The target is the mitochondrial import inner membrane translocase subunit Tim10 from Aspergillus fumigatus.

Here is its sequence: MSFLFGGPPKMSSAEKIAAAETEVEMVSDMFNRLTESCQKKCIPNDYREGDLNKGESVCLDRCVSKFFEVNIKVSEKMQGEAAQKQGAPGFGM

And here is our starting minibinder: DKSKKEMKREALKWISDMKSRLRSFILDIIEEVEGDDDMFEEASALLSRAEAIFGALESKVNEAFA

Folding the sequences together gives this model.
């Protein structure tokens, strides 16, 4: 049985701040990717209309829905794999 | 269509769960470092940034699924 440093260690306040910053950066990156991907697919660059038309709104609806569906499914798979398997490659030696 | 309404609910729940956990974690840090001005400012700024990001994310989901 191996002792993982990721068990119940006492994190310093500075380490907790760094971990929180990492999580904020990951969420910020997710938001940027969502915004960039959906705008790029759904809104023409030289479009002069001030508001979204009906077609653009439907496109954004679908794009955002698919983005979250994929991210939720990936998160569930990663949590499931971590729970059943260790992070080390291979386990038999 | 039922998948669409369900997906909106799940996306908002997922965002809310992440927001709640991160907010609690940062608030606990802020309490721990109240006596350290530098760390208090850093943790407080991080909370403000996280709140803004989650607010923007919730707005995008609400607009997209309106």
């Amino acid at each position: 049985m191996s002792f993982l440093f990721g068990g119940p260690p006492k994190m310093s306040s500075a380490e907790k701040i760094a971990a929180a910053e990492t999580e904020v950066e990951m969420v910020s990156d997710m938001f940027n990717r969502l915004t960039e991907s959906c705008q790029k697919k759904c809104i023409p660059n030289d479009y002069r209309e001030g508001d979204l038309n009906k077609g653009e709104s439907v496109c954004l609806d679908r794009c955002v829905s698919k983005f979250f569906e994929v991210n939720i499914k990936v998160s569930e798979k990663m949590q499931g794999e971590a729970a059943q398997k260790q992070g080390a490659p291979g386990f038999g030696m | 269509d039922k998948s669409k309404k369900e997906m909106k609910r799940e996306a908002l729940k997922w965002i809310s769960d992440m927001k709640s956990r991160l907010r609690s974690f940062i608030l606990d840090i802020i309490e721990e470092v109240e006596g350290d001005d530098d760390m208090f400012e850093e943790a407080s700024a991080l909370l403000s940034r996280a709140e803004a990001i989650f607010g923007a994310l919730e707005s995008k989901v609400n607009e997209a699924f309106a």

Every structure and outcome that follows comes from computation, and none from experiment.

We begin with R49→K + A64→Y, on the binder's second helix, where R49 rests on the target's V24 and A64 on its V64. The pair is worth a look, because it improves predicted binding, and it becomes the running best. K49 keeps the same partner, while Y64 reaches target L34 as well as V64. The ring may cover more hydrophobic surface, though we can't credit either mutation alone.

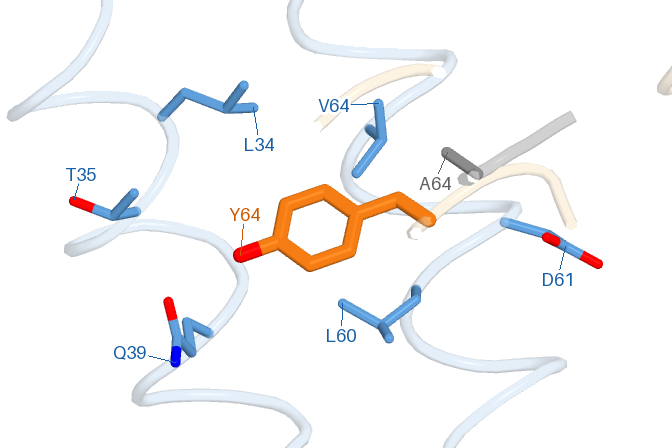
Binder A64→Y, with the old side chain gray, the new one orange, and target residues including L34 and V64 blue. Only one of the repeated predictions is pictured each time, with dashes for its possible hydrogen bonds; a bond that most other predictions lack is treated as absent in the text.

Next comes R21→S + Y64→A. R21, on the first helix, touches target F91, and Y64 lies against target L34 and V64. We flag a predicted loss of affinity and keep the running best. S21 finds no lasting partner, and A64 gives up target L34, despite adding a backbone hydrogen bond to target S65. Binder K4 also loses its salt bridge to target D61, so several losses could contribute.

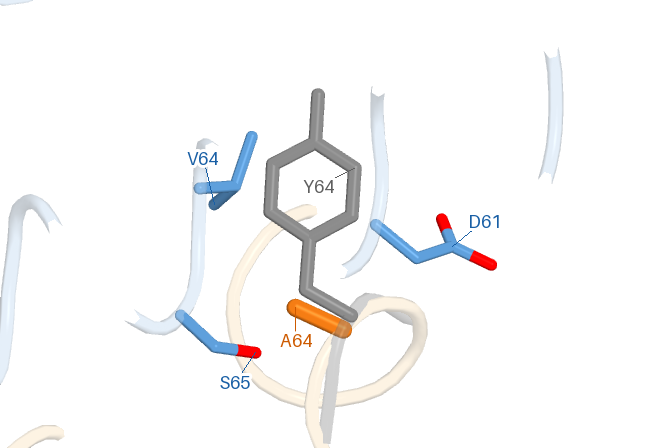
Y64→A near target D61, V64 and S65, with the old binder superimposed on the new pose.

Now take A56→F, where the alanine sits against target F31. Of the two, running best and mutant, the better predicted binder is probably the running best, so it stays. The new ring still meets only F31, while binder K4 and I15 lose packing elsewhere. Perhaps the extra bulk nudges the helices out of place.

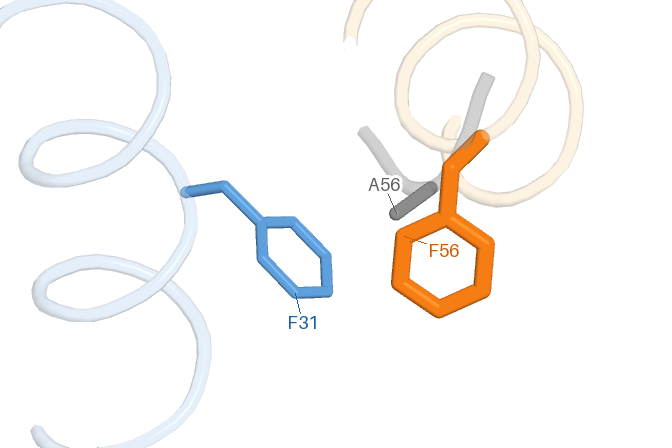
A56→F beside target F31.

In M18→L + F25→Y, both on the first helix, the methionine touches target M93 and the phenylalanine lies on target K16 and A20. The mutant is expected to be about as able to bind, and isn't kept. L18 meets target F91, and Y25 adds target L4 and F5. These partners lie near the chain's ends, which may be too mobile to offer much.

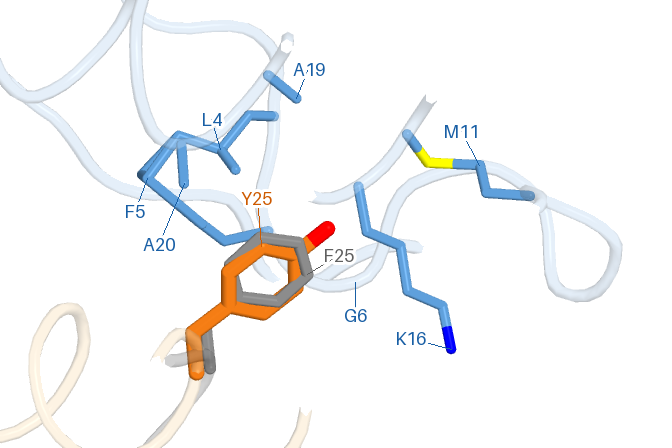
F25→Y among target L4, F5, K16 and A20.

M7→K + M39→S replaces two methionines, the first touching target S65, the second target A14 and I17. In the model, this mutant binds about as strongly as the running best, which stands. K7 still reaches S65, whereas S39 only grazes I17. Apparently neither methionine is essential.

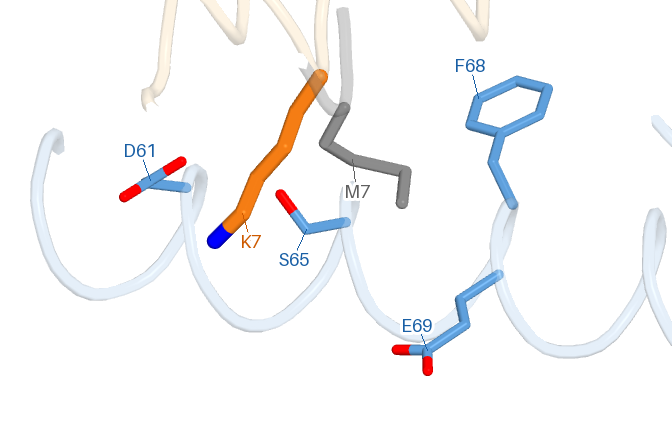
M7→K near target D61, S65, F68 and E69.

With E32→Q, we change a glutamate that hydrogen-bonds to target S13 and forms a salt bridge with target K16. The mutant roughly keeps its predicted affinity, and we leave it behind. Glutamine hydrogen-bonds to K16, suggesting that a neutral polar group of the same reach can stand in for the charge.

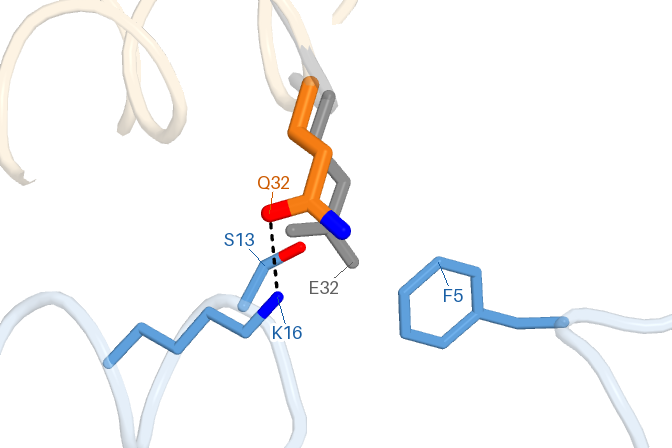
E32→Q with target F5, S13 and K16.

At the binder's C-terminus we have Y64→A + F65→L. The tyrosine contacts target L34 and V64, the phenylalanine target V64 and S65. This is worth a look, because it hardly moves predicted binding; the running best stays. A64 retains target V64, and L65 retains target S65. The contacts don't explain why losing both rings costs so little.

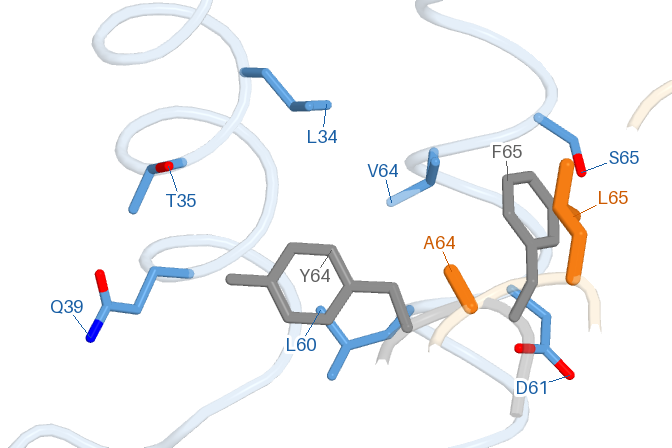
Y64→A + F65→L facing target residues including L34, V64 and S65.

A11→D changes a first-helix alanine that nestles against target F68. The flag here is for a predicted affinity loss, so we drop it. Aspartate keeps F68 and hydrogen-bonds to target S65, but binder K4 and M7 lose their contacts with target D61 and S65. A larger, charged group probably fits poorly against that aromatic ring.

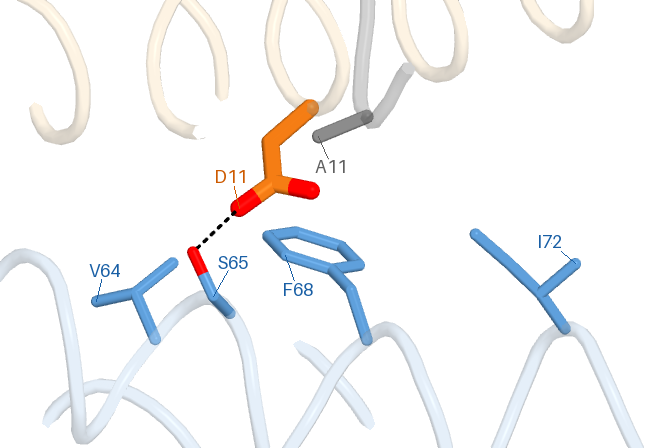
A11→D near target V64, S65, F68 and I72.

One position back is E10→L, where the glutamate just brushes target I72. Between this mutant and the running best, the prediction favors neither, and nothing is carried forward. Leucine makes the same glancing contact, so this position is probably too peripheral for added hydrophobicity to matter.

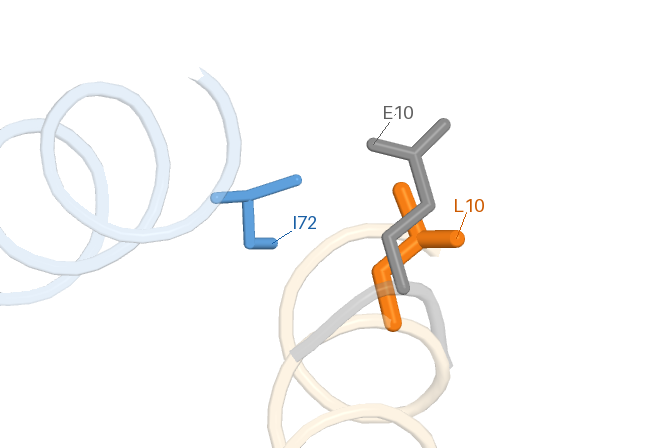
E10→L beside target I72.

I29→W + L46→H alters both helices. I29 sits on target K16 and I17, and L46 on target A20, E21 and V24. The pair is expected to leave the binder far less able to bind, and is discarded. The mutant can't be placed reliably on the target, so we have no new contacts to read. Plausibly a bulky tryptophan, a more polar histidine, or both disrupt close hydrophobic packing.

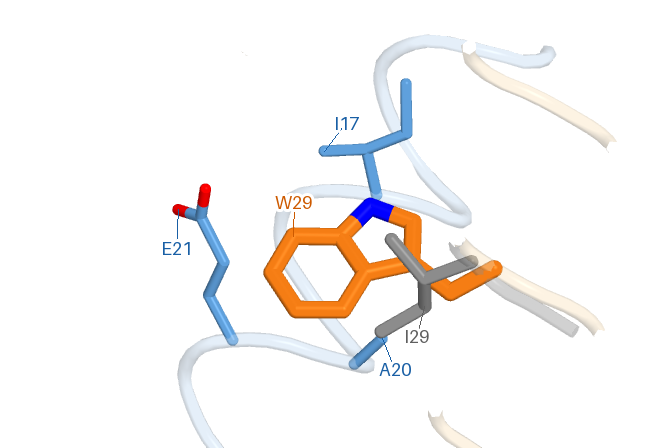
I29→W near target I17, A20 and E21, with the old binder overlaid on the new pose.

Consider I53→T + F65→N. The isoleucine lies against target V27 and S28, the phenylalanine against target V64 and S65. This mutant is computed to bind far less strongly than the running best, which we retain. Again its position on the target is uncertain. Both mutations trade hydrophobic surface for polar groups that may find no partner, but we can't say which matters more.

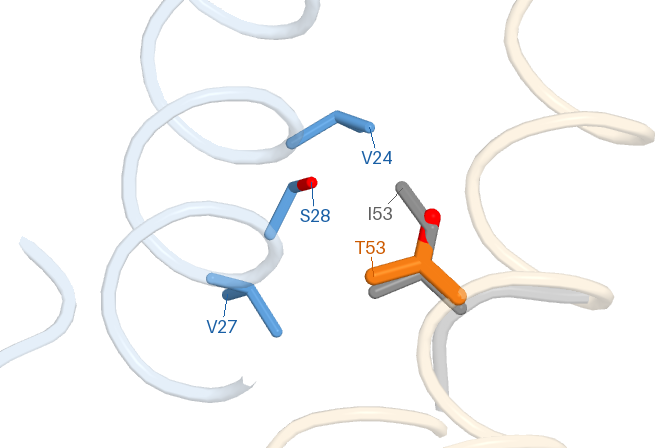
I53→T with target V24, V27 and S28.

E32→D returns to the glutamate that pairs with target S13 and K16. The mutant loses a little predicted affinity and isn't adopted. Aspartate preserves the K16 salt bridge but misses the S13 hydrogen bond. Since glutamine is tolerated, length may count for more here than charge.

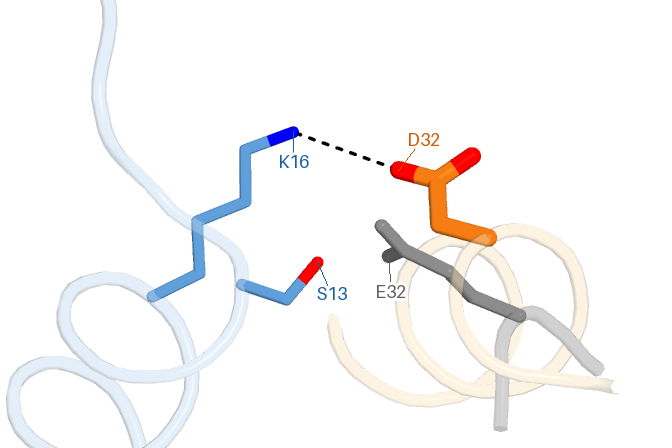
E32→D facing target S13 and K16.

Now A11→L, again at the alanine against target F68. It deserves a look, because it impairs predicted binding, so alanine stays. No dependable bound arrangement emerges. With both aspartate and leucine faring worse, the likely problem is lack of room.

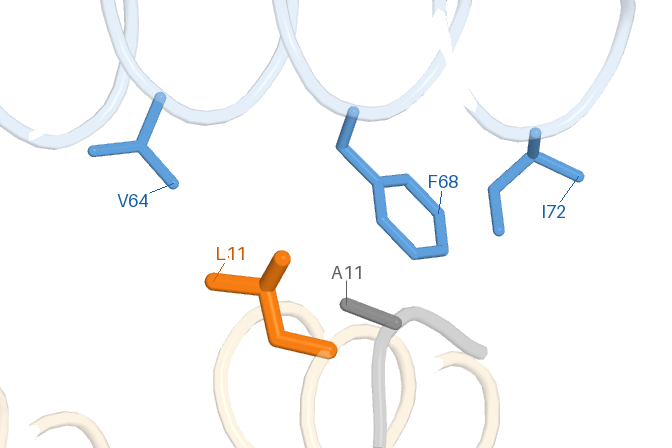
A11→L near target V64, F68 and I72.

In M39→E + F65→M, at opposite ends of the second helix, M39 starts on target A14 and I17, and F65 on target V64 and S65. We flag a predicted affinity gain, and this becomes the running best. E39 hydrogen-bonds to target S13 while staying against I17, and M65 holds on to target V64. The new bond may help, as may methionine's flexibility, but their effects aren't separated.

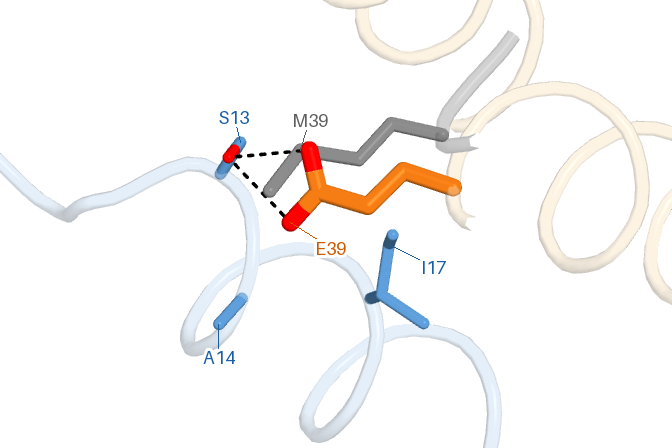
M39→E with target S13, A14 and I17.

A11→V + A56→W changes the alanines facing target F68 and F31, respectively. Of the two designs, the better predicted binder is the running best, and it remains. Each new side chain meets the same ring as before and finds no other partner. Crowding at either site would fit what we have seen.

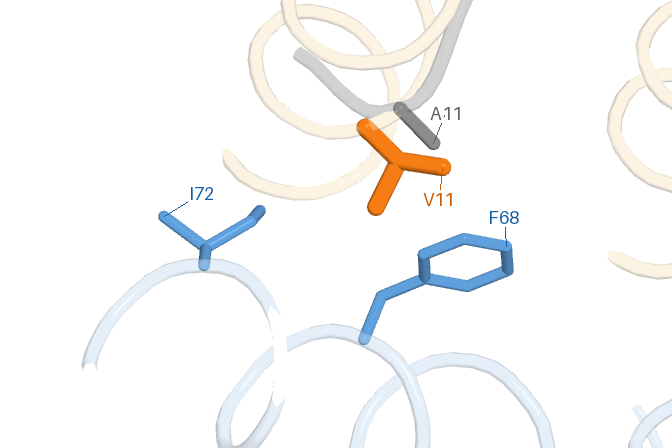
A11→V beside target F68 and I72.

Then there is I53→D, at the isoleucine on target V27 and S28. The mutation is expected to leave the binder better able to bind, and we carry it forward. Aspartate keeps both contacts and hydrogen-bonds to target S28, as binder K49 now does too. That serine seems to reward a well-placed polar partner. So lost hydrophobicity at this position is unlikely, by itself, to explain the earlier I53→T + F65→N result.

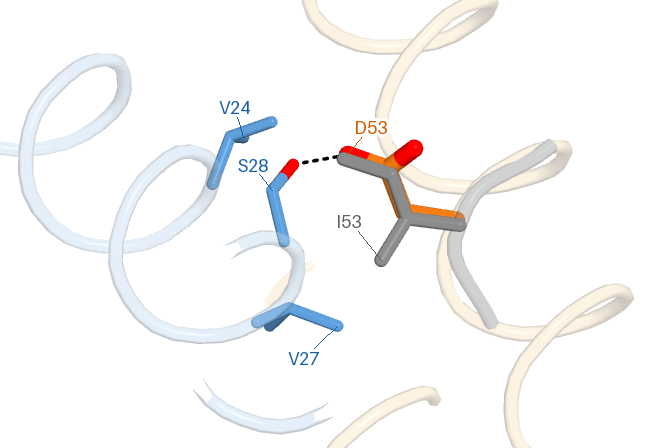
I53→D with target V24, V27 and S28.

For K60→F + Y64→A, the lysine lies along target F31 and T35, and the tyrosine now sits on target C38, L60 and V64. The mutant is modelled to bind less strongly than the running best, so we set it aside. F60 contacts target L34 and T35, leaving F31, and A64 only skims the surface. Lost packing at either position could be responsible.

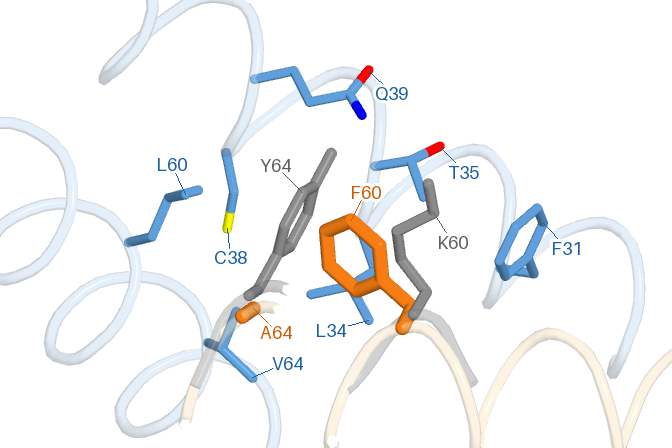
K60→F + Y64→A among target F31, L34, T35, C38, L60 and V64.

In W14→F + A56→G, the tryptophan spans target M30, F68, N71, I72 and S75, and the alanine touches target F31. This mutant loses predicted affinity and isn't kept. F14 picks up target M1 but no longer reaches M30 or S75, and G56 scarcely meets F31. Both smaller residues probably cover the target less well, and glycine may also loosen the helix.

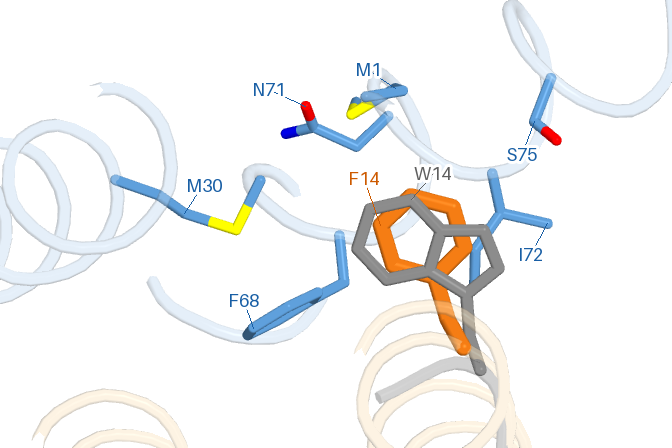
W14→F near target M1, M30, F68, N71, I72 and S75.

The best design overall therefore carries M39→E + R49→K + I53→D + A64→Y + F65→M. It is predicted to bind far better than the starting design, with moderate confidence in the modelled interface.

Here is its sequence: DKSKKEMKREALKWISDMKSRLRSFILDIIEEVEGDDDEFEEASALLSKAEADFGALESKVNEYMA

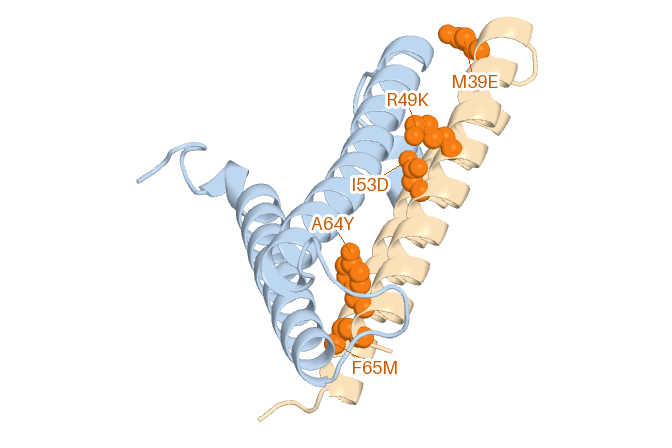
The whole final complex, with the target pale blue, the binder pale orange, and side chains that differ from the start as orange spheres.

So what does this target want? The predictions favor a largely hydrophobic face spread over two helices. Binder F25, I26, I29 and L46 cover the target from K16 to E21, binder F54 and L57 cover its V27, M30 and F31, and binder A11, W14, I15 and V61 gather around its F68. Several of these are never varied, so their role rests on contacts alone. The favored binder keeps alanine at 11 and probably at 56, and a broad ring at 14, although that ring is changed only in a pair.

Around this face, the predictions favor polar groups that reach the target's serines and lysine: aspartate at binder position 53 for target S28, a side chain of glutamate's length at 32 for target K16, and possibly glutamate at 39 for target S13. Binder Y64 and M65 suit the patch around target V64, though alanine and leucine together are tolerated in place of the earlier two rings.

What the predictions discourage is extra bulk or charge at binder position 11, probably a large ring at 56, and, mildly, a shorter side chain at 32. Above all, they count against two combinations: tryptophan at 29 with histidine at 46, and threonine at 53 with asparagine at 65.